Scientist: The target is a Streptomyces transferase: MTTLARPTAPLRADCIADTAGGLTFDVTVDARGGAAHLVLRRREGHQEVFLPLTPGTGGRLRAALPSSVLLPEGCWDAYARVADDEWRLMPGVMDLRAADGRVPYETRHGNLSLRCGPAG

The starting nanobody, numbered sequentially rather than by an antibody scheme, is: QVQLQESGGGLVQPGGSLRLSCAASGFTFSDYGMSWVRQAPGEGREWVSDINGDSGSTFYADSVKGRFTIARDNVKNTLYLLMDSLKSDDTAVYYCARYVIHPDPRGPNKLHWGQGTQVTVSS

Co-folded model of the target and the binder:
């Protein structure tokens, strides 16, 4: 392995809900030339959604979860895939004033998850 | 245990096509997303494509989008990568892969790979 990029601090994602039902995640991570993804993994059934992390402003990486991407009901745990490792994300700043139906939250262990409910 | 066995690689001319296969066993295949990654000599591993386990949603690196197609057959427990319009830059060992969940959530989940299949694109 010619490059070993191991995080020296917990990976955090800032979360912003938009009025169209989408979510944005900004991840502070040192991704050196490799592809990075945000992964949402359903706690029940092990379903996964992969969102590319692309360069955003301020040297951070951004993933978008548009409302057109369907997430079955349940709790979904958030991870970042960096340098072939997959790390559990912690929440950063959360601007959830527009959140609807799909709500980021901090678990009791301080981790970032997403609660997706039926339309009620 | 998780077993992944790739096949279908070979030598092909630029512009040619190949279909890679990956036989999976030791886990409930349809419950897991699967990935193709590749590694060229002297380079780090490059993500190529992902496919969701249940919906079949697919995702591609920009370098292969429009040329490669990932597919799965959940009855046969097989993952595929259809590669068209191959270029010399596609020369690499290709691996199918799945992440294995770390028992301690503070530790990283690790990629589990097969043995790989060599794809060589040269004139």
């Amino acid at each position: 392995m010619t490059t070993l990029a191991r995080p020296t601090a917990p990976l955090r994602a800032d979360c912003i809900a938009d009025t169209a039902g989408g979510l944005t995640f900004d991840v502070t991570v040192d991704a050196r030339g490799g592809a990075a993804h945000l992964v949402l993994r359903r706690r029940e059934g092990h379903q996964e959604v992969f969102l590319p992390l692309t360069p955003g402003t301020g040297g951070r990486l951004r993933a978008a979860l548009p409302s057109s991407v369907l997430l079955p009901e349940g709790c979904w745990d958030a991870y970042a895939r960096v340098a072939d490792d997959e790390w559990r994300l912690m929440p950063g700043v959360m601007d959830l004033r527009a959140a609807d139906g799909r709500v980021p939250y901090e678990t009791r262990h301080g981790n970032l998850s997403l609660r997706c409910g039926p339309a009620g | 245990q998780v077993q992944l066995q790739e096949s279908g690689g070979g030598l092909v001319q630029p512009g040619g096509s190949l279909r890679l296969s990956c036989a999976a066993s030791g886990f409930t295949f349809s419950d897991y997303g699967m990935s193709w990654v590749r590694q060229a000599p002297g380079e780090g591993r490059e993500w190529v494509s992902d496919i969701n386990g249940d919906s079949g949603s697919t995702f591609y690196a920009d370098s292969v989008k429009g040329r490669f197609t990932i597919a799965r057959d959940n009855v046969k427990n097989t993952l595929y990568l259809l590669m068209d319009s191959l270029k010399s830059d596609d020369t690499a060992v290709y691996y199918c892969a799945r992440y294995v969940i770390h028992p301690d959530p503070r530790g990283p989940n690790k990629l589990h790979w097969g043995q790989g299949t060599q794809v060589t694109v040269s004139s």

Every structure and binding outcome here is computed, not measured.

Tell me whether L111T affects binding. In the binder's CDR3, L111 just grazes target D84.

Colleague: It seems to: predicted binding weakens sharply, and the variant has no reliable placement on the target. Threonine is shorter and more polar, but so light a contact doesn't explain so large a loss.

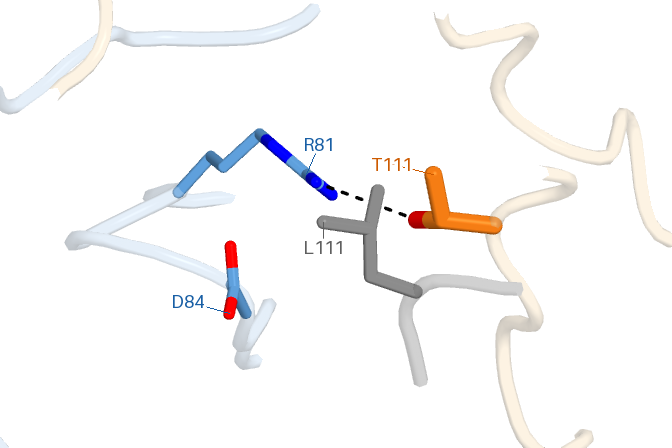
L111T near target R81 and D84, with the old side chain gray, the new one orange and target residues blue. In every panel, a dashed line is a polar contact in that particular model; the text counts only contacts that most of the models share.

Scientist: Give me a call on P108Y: keep, cut, or indifferent? This CDR3 proline rests against target D85 and W87.

Colleague: Cut; modelled binding is far worse. No convincing complex forms, perhaps because tyrosine's ring is too large for the space proline occupies.

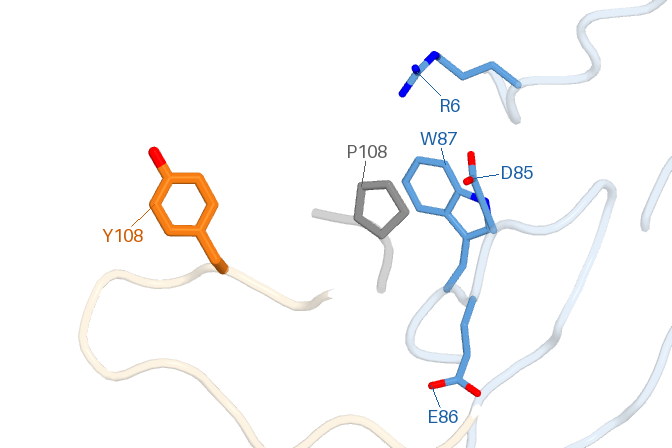
P108Y laid onto the earlier pose, with target R6, D85, E86 and W87.

Scientist: What's the verdict on Y99W? In CDR3, Y99 lies against target R81, D84, D85 and E86 and hydrogen-bonds to the D84 backbone.

Colleague: Unfavorable: much weaker predicted binding. The binder can't be placed with confidence. Tryptophan is still aromatic, but it is wider and lacks the hydroxyl, so it probably fits this polar patch poorly.

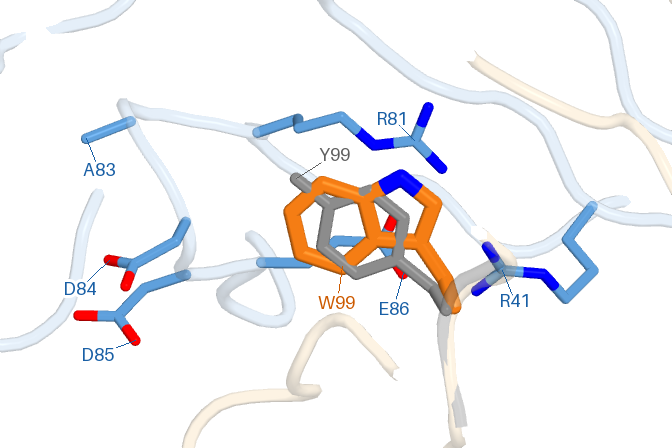
Y99W among target R81, D84, D85 and E86.

Scientist: In what direction, if any, would N52Y move binding? In CDR2, N52 touches target E48 and hydrogen-bonds to its backbone.

Colleague: Steeply downward, in the prediction. No dependable pose emerges. A residue this close to the target's backbone may have no room for an aromatic ring.

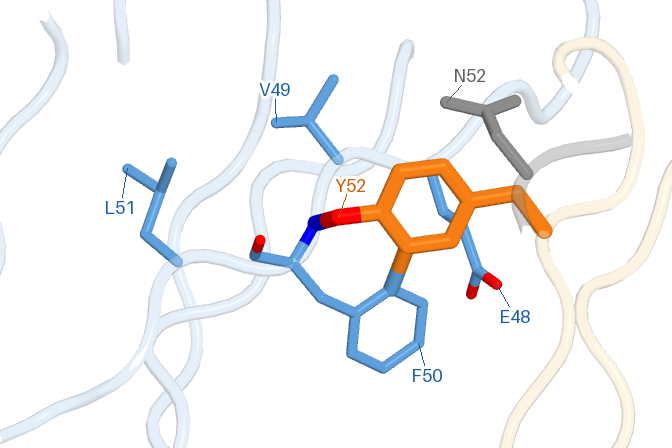
N52Y beside target E48, V49, F50 and L51.

Scientist: In CDR3, N109 pairs backbone to backbone with target E86 and also hydrogen-bonds to it through a side chain. Does N109Y affect binding?

Colleague: It appears to: computed binding falls a long way, leaving the pose uncertain. Tyrosine has the same backbone groups, but its bulk may keep them from reaching their partner.

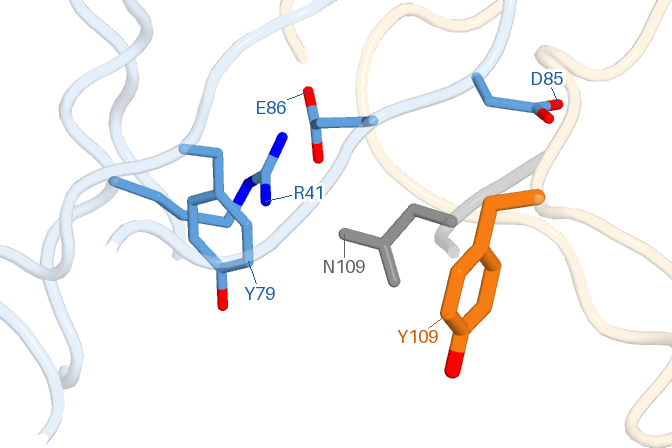
N109Y laid onto the earlier pose, with target R41, Y79, D85 and E86.

Scientist: And N109R, at that same contact with target E86: keep, cut, or indifferent?

Colleague: Cut; expected binding is far worse, again without a trustworthy pose. Arginine could in principle pair with glutamate, but target R41 and R81 are nearby too. Both substitutions suggest that asparagine's compact, polar shape matters.

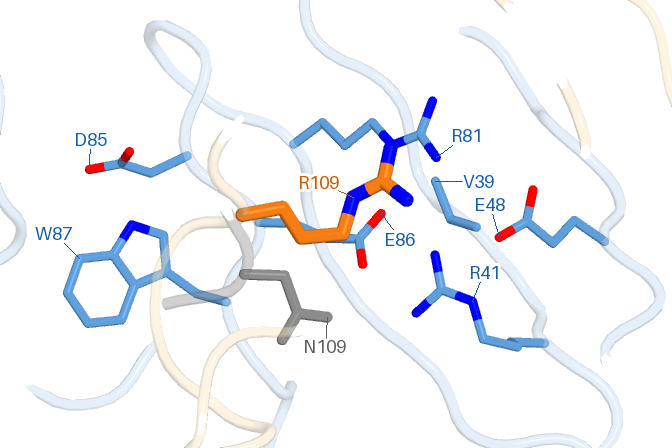
N109R laid onto the earlier pose, with target R41, R81, D85 and E86.

Scientist: What's the verdict on P105G? This CDR3 proline only brushes target R88.

Colleague: Indifferent: no real change in predicted binding. Glycine makes no lasting target contact, so proline's touch and rigidity both seem dispensable. The starting design remains the running best.

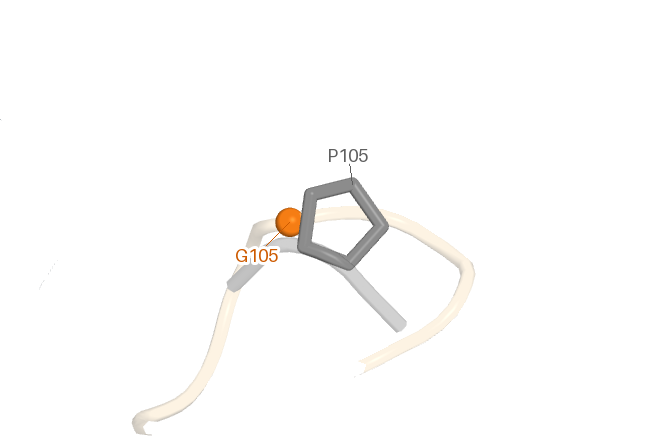
P105G, with no target residue close enough to draw.

Scientist: Which way, if any, would H102N move binding? H102, also in CDR3, has no consistent contact with the target.

Colleague: Upward, by the prediction, so H102N joins the running best. Asparagine has no steady partner on the target either, so contacts don't explain the gain. An effect on the loop's shape is one possibility.

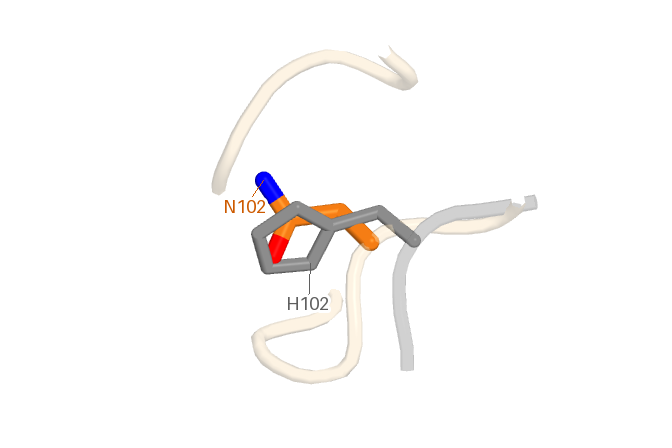
H102N, with no target residue near enough to show.

Scientist: In this running best, binder L111 sits against target D84. Tell me whether L111G affects binding.

Colleague: It seems to: modelled binding weakens greatly, and no clear pose remains. Together with the threonine variant, this suggests that leucine's hydrophobic bulk helps support CDR3 against the target.

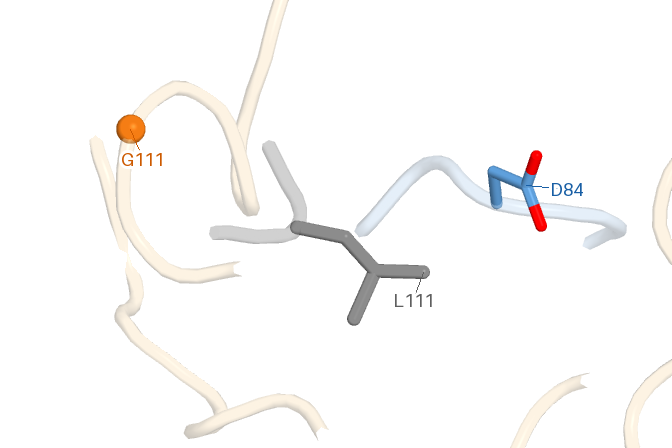
L111G laid onto the earlier pose, beside target D84.

Scientist: Give me a call on D54S. This CDR2 aspartate hydrogen-bonds to target Q47.

Colleague: Indifferent; predicted binding is flat, and D54 stays. Serine only skims target G45 and Q47, which suggests that the hydrogen bond and negative charge contribute little overall.

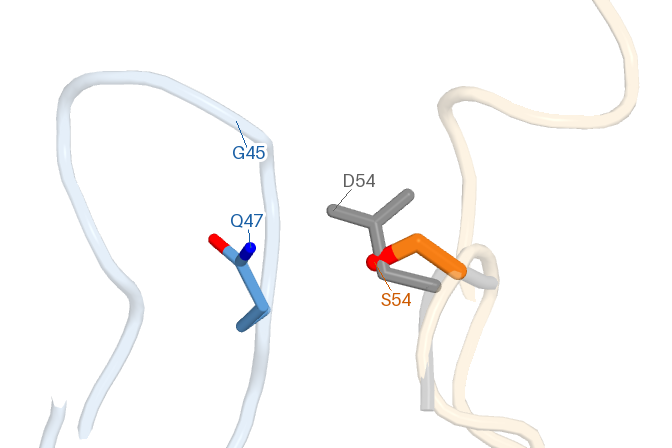
D54S near target G45 and Q47, with the old binder laid onto the new pose.

Scientist: What's the verdict on F59L? In CDR2, F59 leans on target F50 and P52.

Colleague: Favorable: much stronger predicted binding, and F59L is carried forward with H102N. Leucine keeps both contacts and adds target H37. Elsewhere, binder S57 now touches target F50 and hydrogen-bonds to its backbone, and binder E46 reaches target M1, while binder N109 loses some packing against target E86. The smaller, branched side chain may let CDR2 settle closer to this hydrophobic patch.

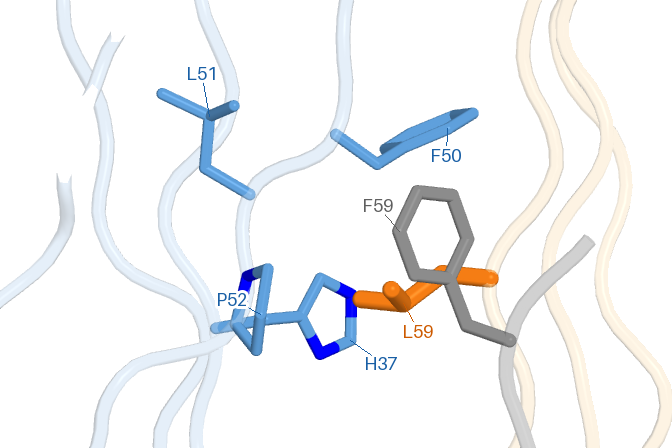
F59L against target H37, F50, L51 and P52.

Scientist: In what direction, if any, would Y99R move binding? Binder Y99 still contacts target R81 and D84 through E86, with its bond to the D84 backbone.

Colleague: Far downward, as modelled. Arginine keeps that bond and touches target R81 and E86, but loses the packing against D84 and D85 and puts a positive charge beside R81. Binder D50 and S57 lose hydrogen bonds to target H37 and F50, respectively, and binder E46 leaves target M1. Repulsion probably compounds a poorer fit.

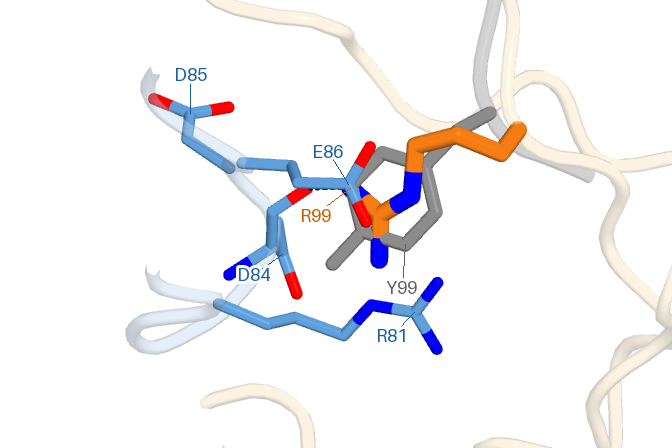
Y99R among target R81, D84, D85 and E86.

Scientist: Tell me whether Y99I, replacing the same tyrosine in that patch, affects binding.

Colleague: It seems to: predicted binding drops heavily. Isoleucine touches only target E86, and the pose shifts. Binder L111 gains a backbone hydrogen bond with target D84 and binder N109 regains packing against E86, but the losses include binder D50's bond to target H37. All three replacements point to a need for tyrosine's particular reach, flat ring and polar tip.

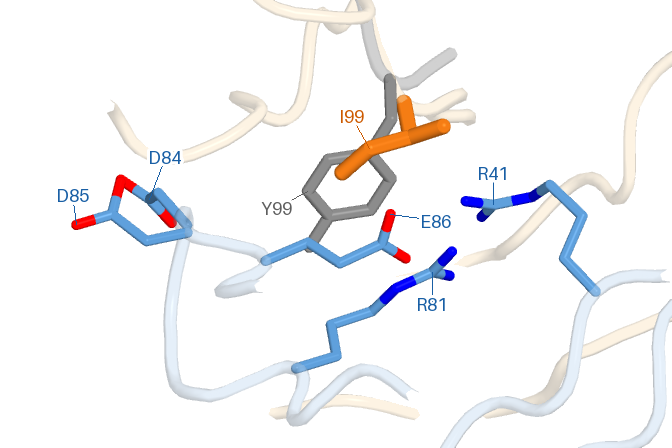
Y99I with target R41, R81, D84, D85 and E86.

Scientist: Keep, cut, or indifferent on D50L? In CDR2, D50 forms a salt bridge with target R81, hydrogen-bonds to H37 and touches F50.

Colleague: Cut; computed binding is much worse. The binder adopts a different pose, with leucine against target H37 and P52. Leucine is similar in size but can make neither polar interaction, so those likely help orient the binder.

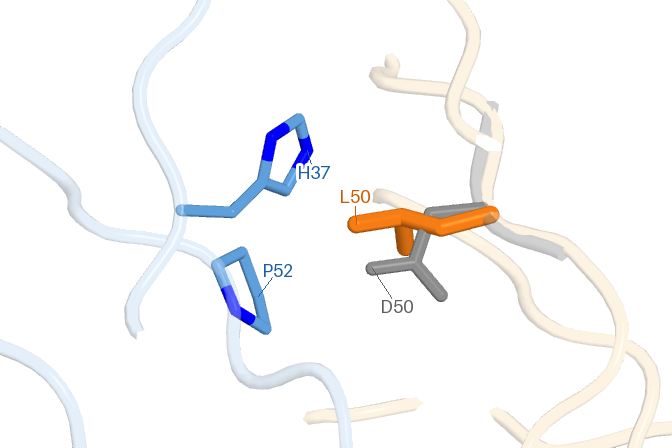
D50L near target H37 and P52, with the old binder laid onto the new pose.

Scientist: What's the verdict on P108Y with H102N and F59L in place? The proline still meets target D85 and W87.

Colleague: Unfavorable: far weaker predicted binding, once more with no credible pose. The substitutions elsewhere apparently make no extra room for the ring.

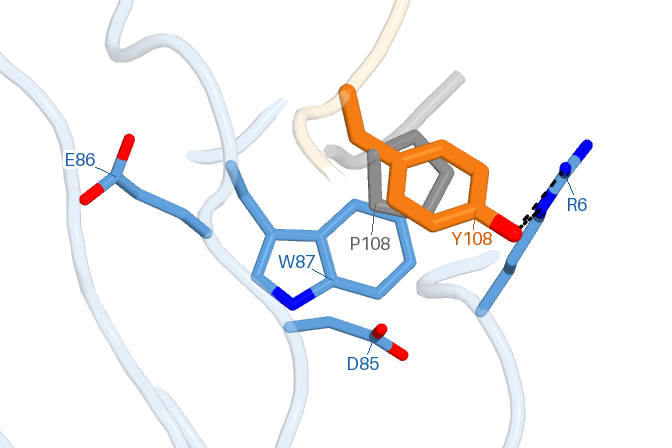
P108Y near target R6, D85, E86 and W87.

Scientist: Which way, if any, would S57Y move binding? This CDR2 serine touches target F50 and hydrogen-bonds to its backbone.

Colleague: No direction; expected binding stays put, and so does S57. Tyrosine exchanges those contacts for packing against target V49, while binder E46 loses target M1. The new hydrophobic contact may roughly offset the losses.

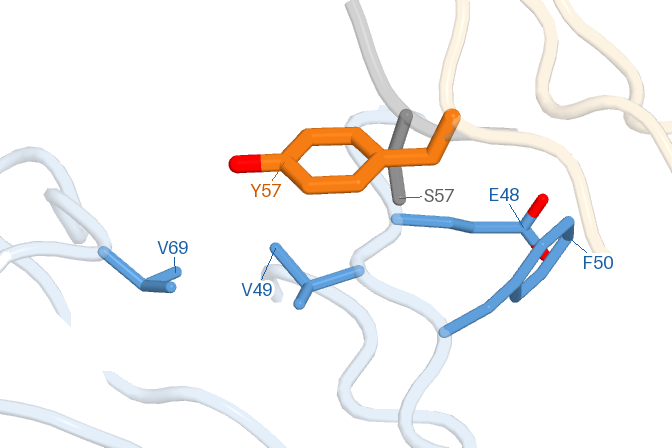
S57Y beside target E48, V49, F50 and V69.

Scientist: Tell me whether P108V affects binding, again replacing the proline against target D85 and W87.

Colleague: It doesn't appear to in the prediction, so proline is retained. Valine keeps both contacts. Binder P105 and R106 gain contacts around the target's H109 and N111, while binder E46 loses target M1. Set beside tyrosine, this suggests that compactness matters more than proline's ring.

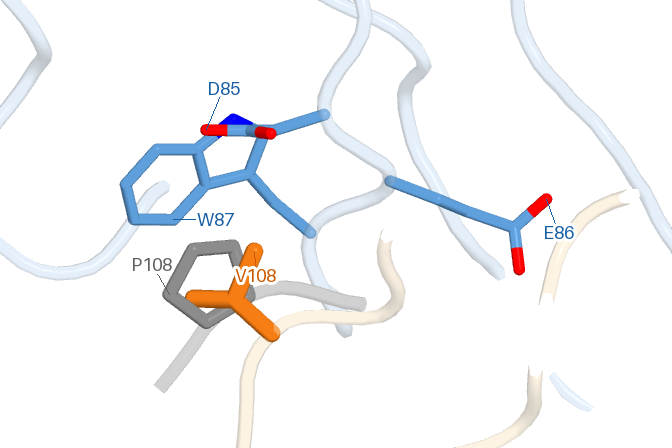
P108V against target D85, E86 and W87.

Scientist: Give me a call on N52S. Binder N52 now touches target E48 and F50 and still hydrogen-bonds to the E48 backbone.

Colleague: Keep; predicted binding improves, and N52S enters the running best. Serine touches both residues but gives up the hydrogen bond. Given the tyrosine result, a smaller side chain may fit against this strand well enough to outweigh that loss.

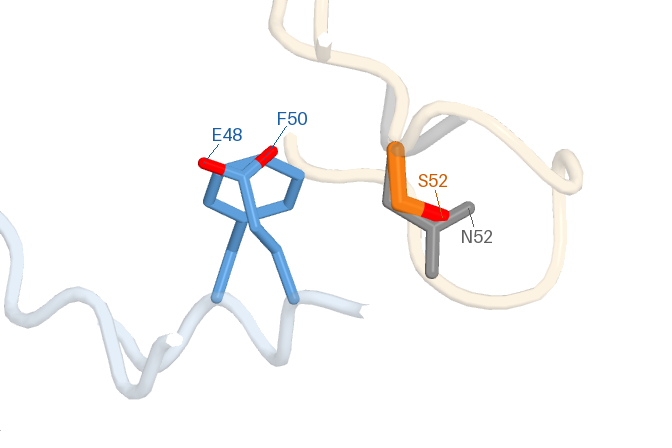
N52S beside target E48 and F50.

Scientist: Which design comes out best overall?

Colleague: The one carrying H102N, F59L and N52S. Its interface is confidently modelled, and it is predicted to bind far better than the start: QVQLQESGGGLVQPGGSLRLSCAASGFTFSDYGMSWVRQAPGEGREWVSDISGDSGSTLYADSVKGRFTIARDNVKNTLYLLMDSLKSDDTAVYYCARYVINPDPRGPNKLHWGQGTQVTVSS

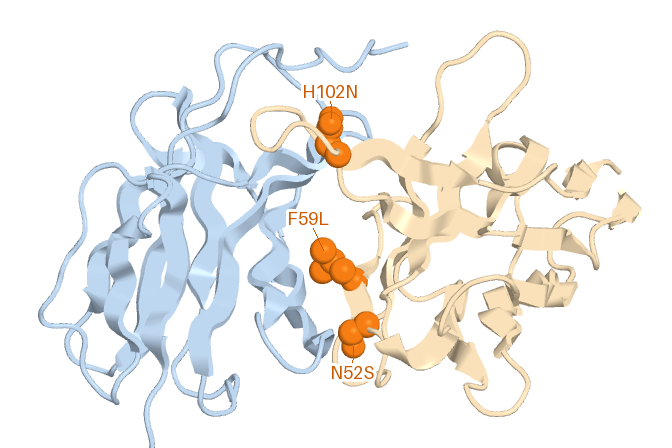
The whole final complex, with the target pale blue, the binder pale orange and side chains that differ from the start as orange spheres.

Scientist: So what does this target want from a binder?

Colleague: The predictions favor a hold on two patches. Against target H37 and the strand from E48 to P52, they favor modest CDR2 side chains: leucine at 59, serine at 52, and aspartate at 50 to link target H37 and R81. Against target D84 through W87, they favor a CDR3 with tyrosine at 99, proline or valine at 108, asparagine at 109 and leucine at 111. Binder R45 and K110 add salt bridges to target D84 and D85, though no variant tests them.

Asparagine is preferred to histidine at binder position 102 for unclear reasons, and positions 54, 57 and 105 tolerate the substitutions tried. The predictions argue against tyrosine's bulk at 52 or 108, large side chains at 109, trimming L111, replacing Y99, or trading D50's charge for a hydrophobic group.